# Mutating a nanobody against a Wallemia thioredoxin domain-containing protein

The starting design was a 126-residue nanobody that sat against a thioredoxin domain-containing protein from Wallemia through its CDR3 loop. All structures and changes in binding described here came from computation, not experiment.

Target sequence: MPLKEANPRSINVQFSSSAVETPSTSYLIFYEDWCPDCRAVQDLLKRVFDREGAPLAQIVRVGEVSDWKSPQNIYRREWNLKSIPTIIRYDNGKESGKLVDNEITEGSLVRFIAY

Starting nanobody: QVQLQESGGGLVQAGGSLRLSCAASGSISSINTMGWYRQAPGKEREFVAGISRDGITDYADSVKGRFTISRDNAKNTVYLQMNSLKPEDTAVYYCAVSDFSSPRSLAENEELVDYWGQGTQVTVSS

Backbone model:
């Protein structure tokens, strides 16, 4: 599935049409173009998430630099984020794992999506 | 919050050397990249050098080969060894830190710098 940007007002971590019996796994990728750490993993993220057969994932933009640096930033407050890029894995709508910043490597990401 | 204490500035003749230090204290778990900017009279502040927690370095072209940045993670201190100093190196040198991993975070956009030191004067006489 091509990687899509999330609607920041209605982020949905369940995409299964049959949520009762079919496990659903999805990913949120907190990211911004102005962030050098995000750009450092951009090609890796595209190879893994932006192609046919890729795991279901959404880009969540955390705002401009000034928005991100504010302690009132919704992603710092509600998602308890301290850095970007951050990838959160959800299984059946529940957070099951997180990779933060320089933890995101080809090896770690392959392992992260395999389970 | 983070406090930065700079030291090591002074007056030196051209061709000489100085070593700057900047010790960080306070909420240091949020510090990832440390580095240096400088500002000469009448000029814009410019990036000099940066170093990540893992030791990855970046330098302005004007100082490559003459300046060496290093850090002691146990002391949360960044150092700038300045050799072969020239009169054009005369400036106030500012310690800068950010919570981003890449030393490019200090170079690309001053807005990404989270904390600044008060500056230390370096004067290189001809």
């Amino acid at each position: 599935m091509p990687l899509k940007e999330a609607n920041p007002r209605s982020i949905n971590v369940q995409f299964s049409s049959s949520a009762v019996e079919t496990p659903s796994t999805s990913y949120l990728i907190f990211y911004e173009d102005w962030c050098p750490d995000c750009r450092a993993v951009q090609d890796l993220l595209k190879r893994v998430f932006d192609r046919e057969g890729a795991p279901l994932a959404q880009i969540v933009r955390v705002g401009e630099v000034s928005d991100w640096k504010s302690p009132q930033n919704i992603y710092r407050r509600e998602w308890n984020l301290k850095s970007i890029p951050t990838i959160i894995r959800y299984d059946n709508g529940k957070e099951s794992g997180k990779l933060v910043d320089n933890e995101i490597t080809e090896g770690s990401l392959v392992r992260f999506i395999a389970y | 919050q983070v406090q930065l204490q700079e030291s090591g500035g002074g007056l030196v003749q051209a061709g000489g050397s100085l070593r700057l230090s900047c010790a960080a204290s306070g909420s240091i778990s949020s510090i990832n990249t440390m580095g240096w900017y400088r500002q000469a009279p009448g000029k814009e502040r410019e990036f000099v050098a940066g170093i990540s927690r893992d030791g990855i370095t970046d330098y302005a072209d004007s100082v490559k080969g003459r300046f060496t940045i290093s850090r002691d993670n146990a002391k949360n201190t960044v150092y700038l060894q300045m050799n072969s100093l020239k009169p054009e190196d005369t400036a106030v040198y500012y310690c800068a830190v950010s919570d981003f991993s890449s030393p490019r975070s200090l170079a690309e956009n001053e807005e990404l710098v989270d904390y600044w030191g008060q500056g230390t004067q370096v004067t290189v006489s001809s």

Residues are numbered sequentially along each chain, not by an antibody scheme. Binder F100 lay against target W34, C35 and D37, and binder L112 against target W34, P36 and V65. Backbone hydrogen bonds linked binder S101 and S102 to target D37, and binder E111 and V113 to target K69. Binder S101 also hydrogen-bonded to target D101, while binder E108 and D114 formed salt bridges with target R39 and K69, respectively.

Each variant was compared with its parent sequence, the best design up to that point.

## S101R

Replacing binder S101 with arginine raised predicted affinity. The backbone hydrogen bond to target D37 remained, while the longer side chain packed against target loop residues D101 and N102 and formed a salt bridge with D101. Greater reach and a complementary charge probably both helped. The mutation was carried forward.

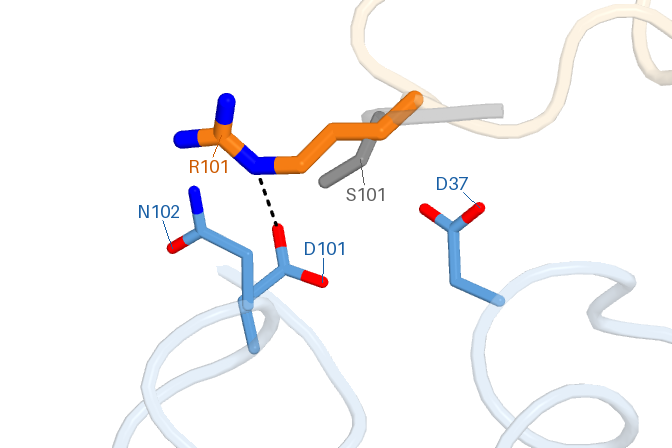
S101R beside target D37, D101 and N102, with the old side chain in gray, the new one in orange and target residues in blue. Dashes in these pictures mark polar contacts in a single prediction; the text counts only contacts that most of the models share.

## T33S/D54G/R101S

The T33S/D54G/R101S variant scored far below the parent sequence and could not be placed reliably on the target. Binder T33 in CDR1 and D54 in CDR2 had made no consistent target contact, whereas R101 had engaged target D37, D101 and N102. Losing arginine was the most obvious suspect, although the three effects could not be separated.

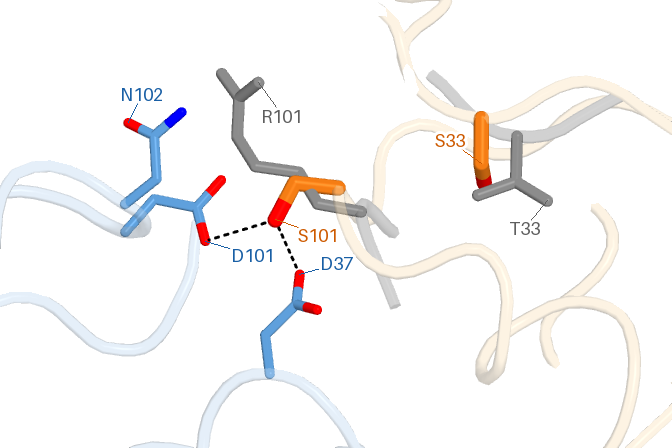
R101S and T33S, shown with target D37, D101 and N102.

## S102I/E111Y/L112A

With S102I/E111Y/L112A, predicted affinity fell sharply, and no dependable binding mode emerged. Alanine removed most of the side chain that had covered target W34, P36 and V65. Isoleucine added bulk beside target P36 and D37, and tyrosine replaced a residue with a backbone bond to target K69. Lost packing, crowding or both could have been responsible.

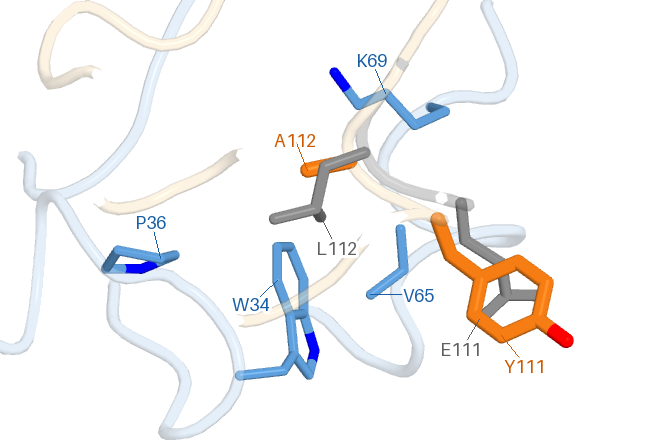
L112A and E111Y, shown with target W34, P36, V65 and K69.

## F100G

F100G was expected to reduce affinity. The binder's phenyl ring had rested on target W34, C35 and D37, and without it the nanobody's placement became uncertain. Glycine offers no side chain to cover that surface, and it may also have made CDR3 more flexible.

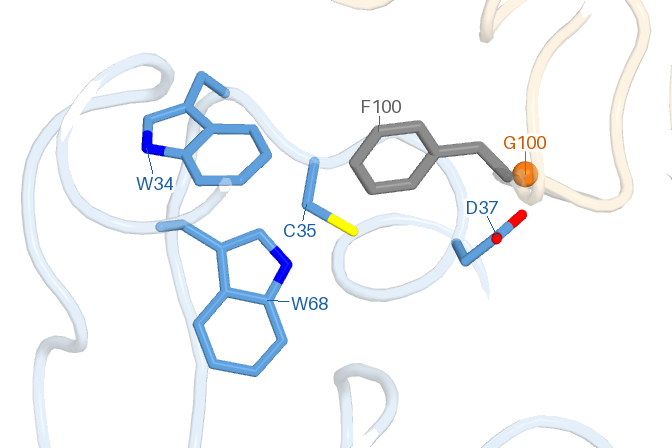
F100G near target W34, C35, D37 and W68.

## L112F

L112F ranked higher and joined S101R in the parent sequence. Phenylalanine touched the same target residues as leucine, W34, P36 and V65, but its broad ring probably filled this nonpolar patch more fully. The backbone hydrogen bonding to target K69 also shifted, from binder E111 and V113 to F112.

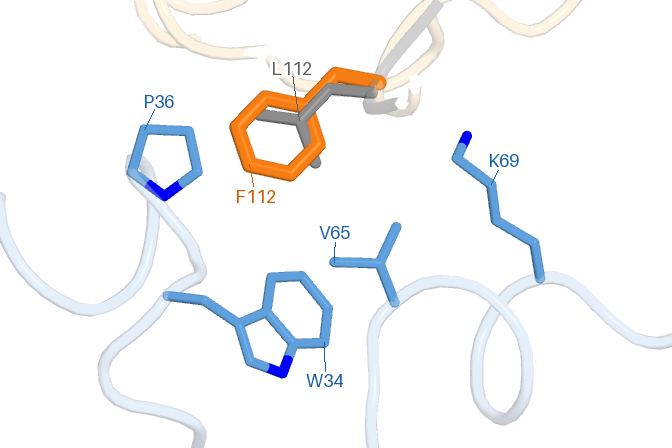
L112F among target W34, P36, V65 and K69.

## D99N/S102A/D114N

The D99N/S102A/D114N variant scored above the parent sequence, and all three mutations were kept. Binder A102 preserved serine's packing against target P36 and its backbone bond to D37. Binder residue 99 still grazed target D37 but no longer K82, and N114 kept only a faint contact with target K69 in place of a salt bridge. The backbone bonds to K69 moved from binder F112 back to E111 and V113.

Removing a negative charge near target D37 may have eased repulsion, and alanine may have suited the neighboring proline, but no mutation could be credited individually.

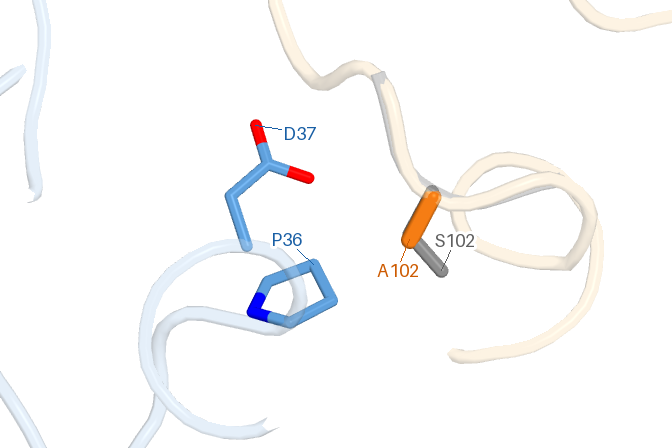
S102A beside target P36 and D37.

## A102Y

Predicted affinity fell steeply with A102Y, and the complex had no well-defined arrangement. Binder A102 had sat against target P36, close enough for a backbone bond to D37. A tyrosine ring probably could not fit where the two chains approached so closely.

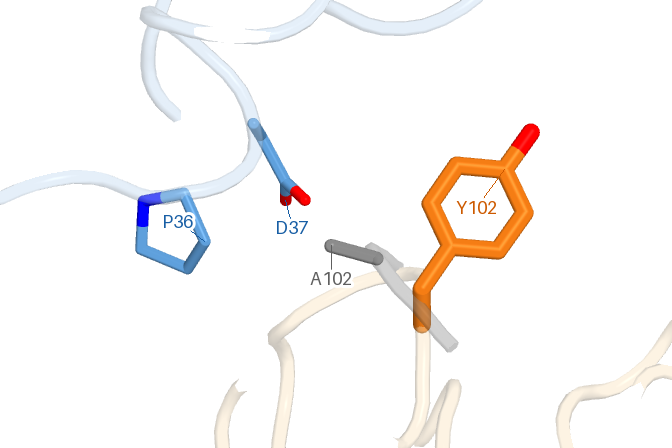
A102Y near target P36 and D37, with the variant laid onto the earlier design's pose.

## F100H

F100H ranked far lower than the parent sequence. Binder F100 had covered target W34, C35, P36 and D37, whereas the histidine variant found no convincing position. Histidine is aromatic but smaller and more polar, which suggested that this site needed hydrophobic surface as well as a flat ring.

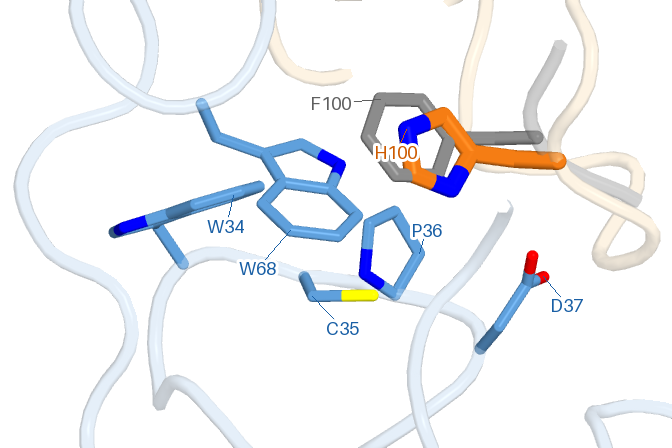
F100H with target W34, C35, P36, D37 and W68.

## R101S

On its own, R101S was expected to reduce affinity greatly. In this parent sequence, binder R101 lay along target D37, D101 and N102, and shortening it left the binding mode unresolved. Lost packing was a plausible cause, though the contacts did not explain why the starting design had docked with serine here.

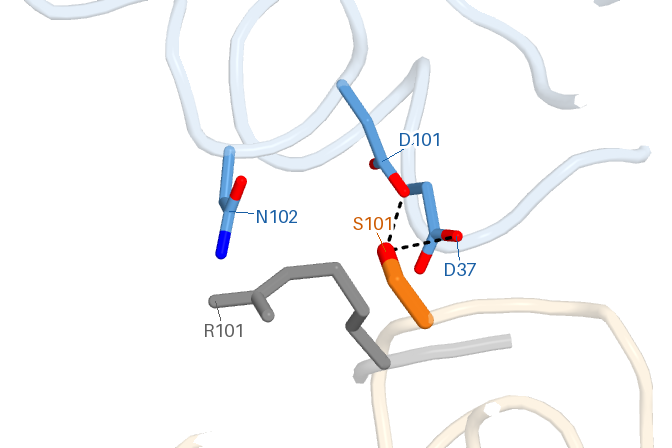
R101S beside target D37, D101 and N102.

## E111W

The E111W variant scored far below the parent sequence, with no trustworthy placement. Binder E111 had touched target V65 and made a backbone bond to K69. Tryptophan can make the same backbone bond, so its bulk or the lost charge may instead have disturbed the loop's fit against this target helix.

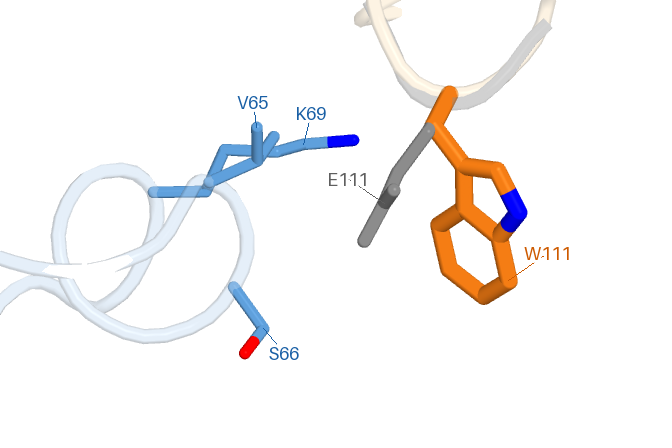
E111W near target V65, S66 and K69.

## F100L/A102I/E111G

Combining F100L/A102I/E111G caused a large fall in predicted affinity and left the docking uncertain. Leucine removed the ring beside target W34, isoleucine added a branched side chain near target P36, and glycine removed the side chain near target V65. Any of these could have unsettled CDR3.

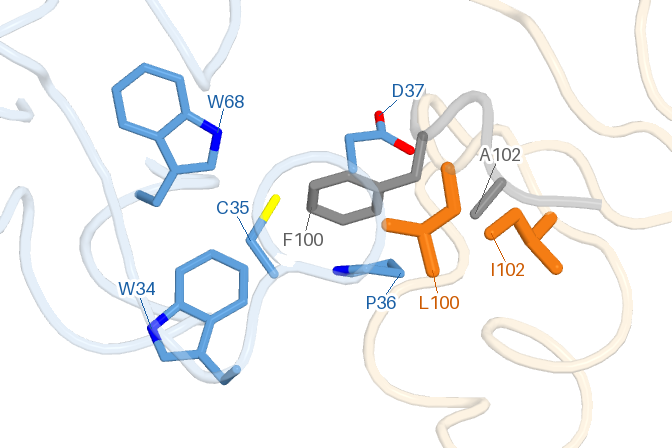
F100L and A102I laid onto the earlier design's pose, with target W34, C35, P36, D37 and W68.

## N99L/F100L/F112W

N99L/F100L/F112W ranked much lower, and no reliable complex was obtained. Binder N99 had only brushed target D37, but F100 and F112 had both pressed against target W34 and P36. Shrinking one phenylalanine while enlarging the other may have spoiled their shared fit, although neither mutation was tested alone.

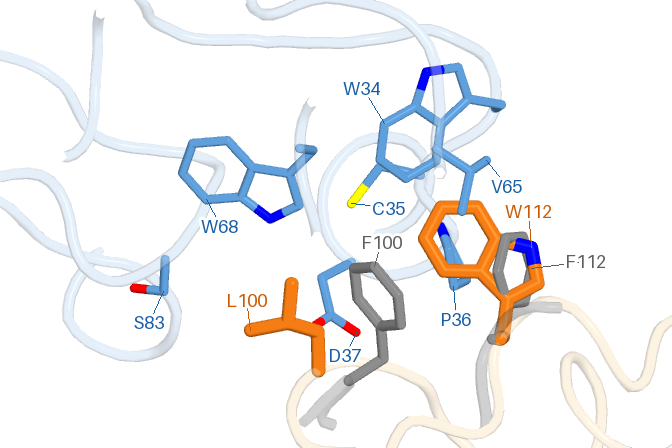
F100L and F112W laid onto the earlier design's pose, with target residues including W34, P36 and V65.

## R101T

With R101T, predicted affinity fell a long way. Threonine kept the backbone bond to target D37 and added another hydrogen bond to it, but no longer reached target D101 or N102. The new bond apparently could not make up for losing contact with that loop.

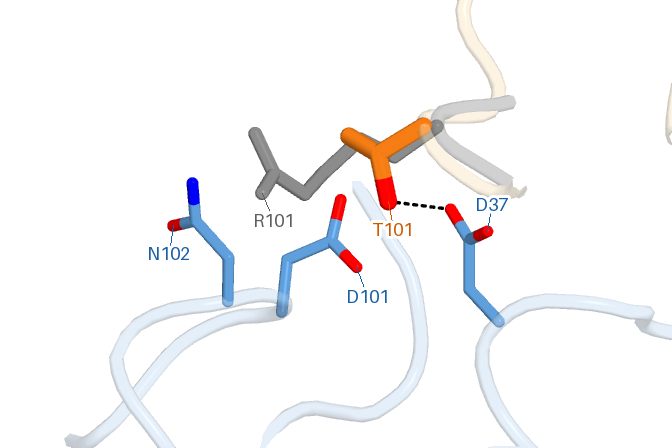
R101T with target D37, D101 and N102.

## A102T

A102T scored far below the parent sequence. Threonine retained the packing against target P36 and the backbone bond to D37, and gained a further hydrogen bond to D37, so the contacts alone did not explain the result. Its branched side chain may have strained a site better suited to alanine or serine.

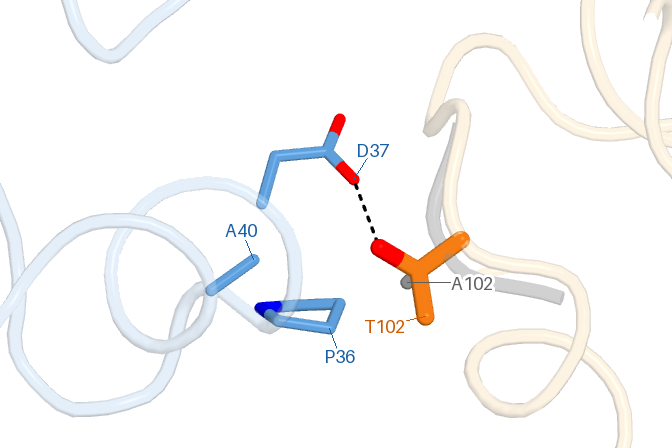
A102T beside target P36, D37 and A40.

## N99V/F100Y/F112L

The N99V/F100Y/F112L variant was expected to reduce affinity. All three positions kept their target partners: V99 skimmed D37, Y100 covered W34 through D37, and L112 met W34, P36 and V65. The earlier gain from L112F made its reversal a likely contributor, but the effects of valine and tyrosine remained unknown.

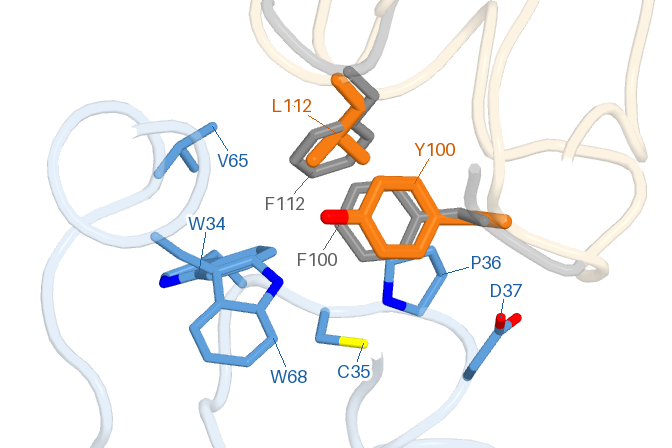
F100Y and F112L with target W34, C35, P36, D37, V65 and W68.

## R101K

R101K ranked lower than the parent sequence. Lysine kept the backbone bond to target D37 and the packing against target D101 and N102. It also formed a salt bridge with D101, which arginine no longer showed in this parent sequence, but lost the packing against D37. Charge alone therefore seemed insufficient, and arginine's broad guanidinium group may have fitted better.

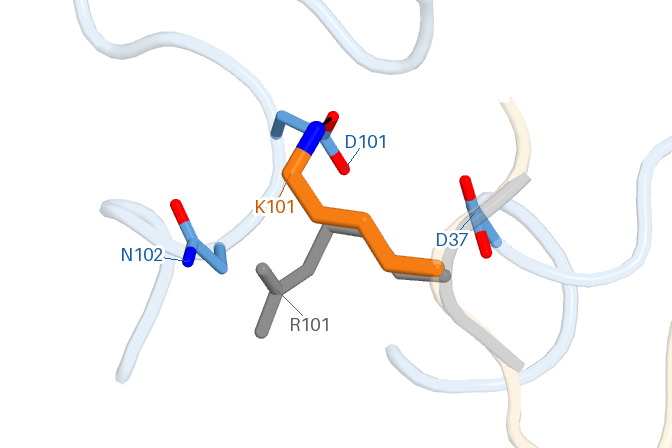
R101K beside target D37, D101 and N102.

## The final design: D99N/S101R/S102A/L112F/D114N

The best design carried these five CDR3 mutations and scored far above the starting nanobody. Its interface was predicted with moderate confidence.

Final nanobody: QVQLQESGGGLVQAGGSLRLSCAASGSISSINTMGWYRQAPGKEREFVAGISRDGITDYADSVKGRFTISRDNAKNTVYLQMNSLKPEDTAVYYCAVSNFRAPRSLAENEEFVNYWGQGTQVTVSS

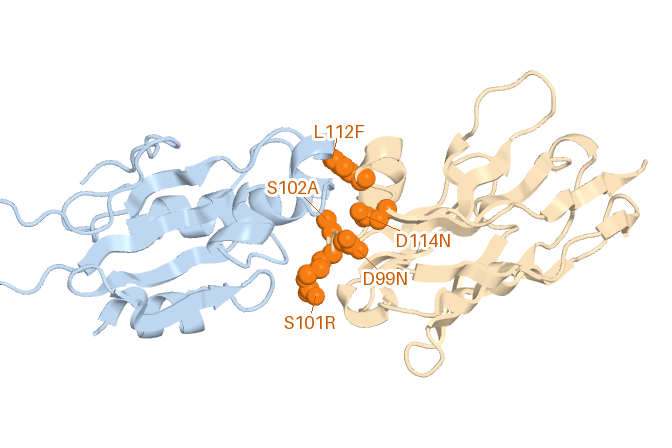
The whole final complex, with the target in pale blue, the binder in pale orange and side chains that differ from the start as orange spheres.

## What this target wants from a binder

The predictions favored phenylalanines at binder positions 100 and 112, together covering target W34, C35, P36 and V65. At binder 101 they favored arginine, long and positive enough to span from target D37 to the loop bearing D101 and N102. At binder 102 they favored a small residue such as alanine, close against target P36.

Backbone bonds to target D37 and K69 supported this core, along with a salt bridge from binder E108 to target R39. Neutral asparagines at binder 99 and 114 were favored as part of a combination, so the salt bridge to target K69 appeared dispensable.

The predictions argued against glycine or histidine at binder 100, short side chains or, less severely, lysine at 101, branched or bulky residues at 102, and tryptophan at 111. Overall, they favored side chains that fitted each site's shape over those that merely added a hydrogen bond.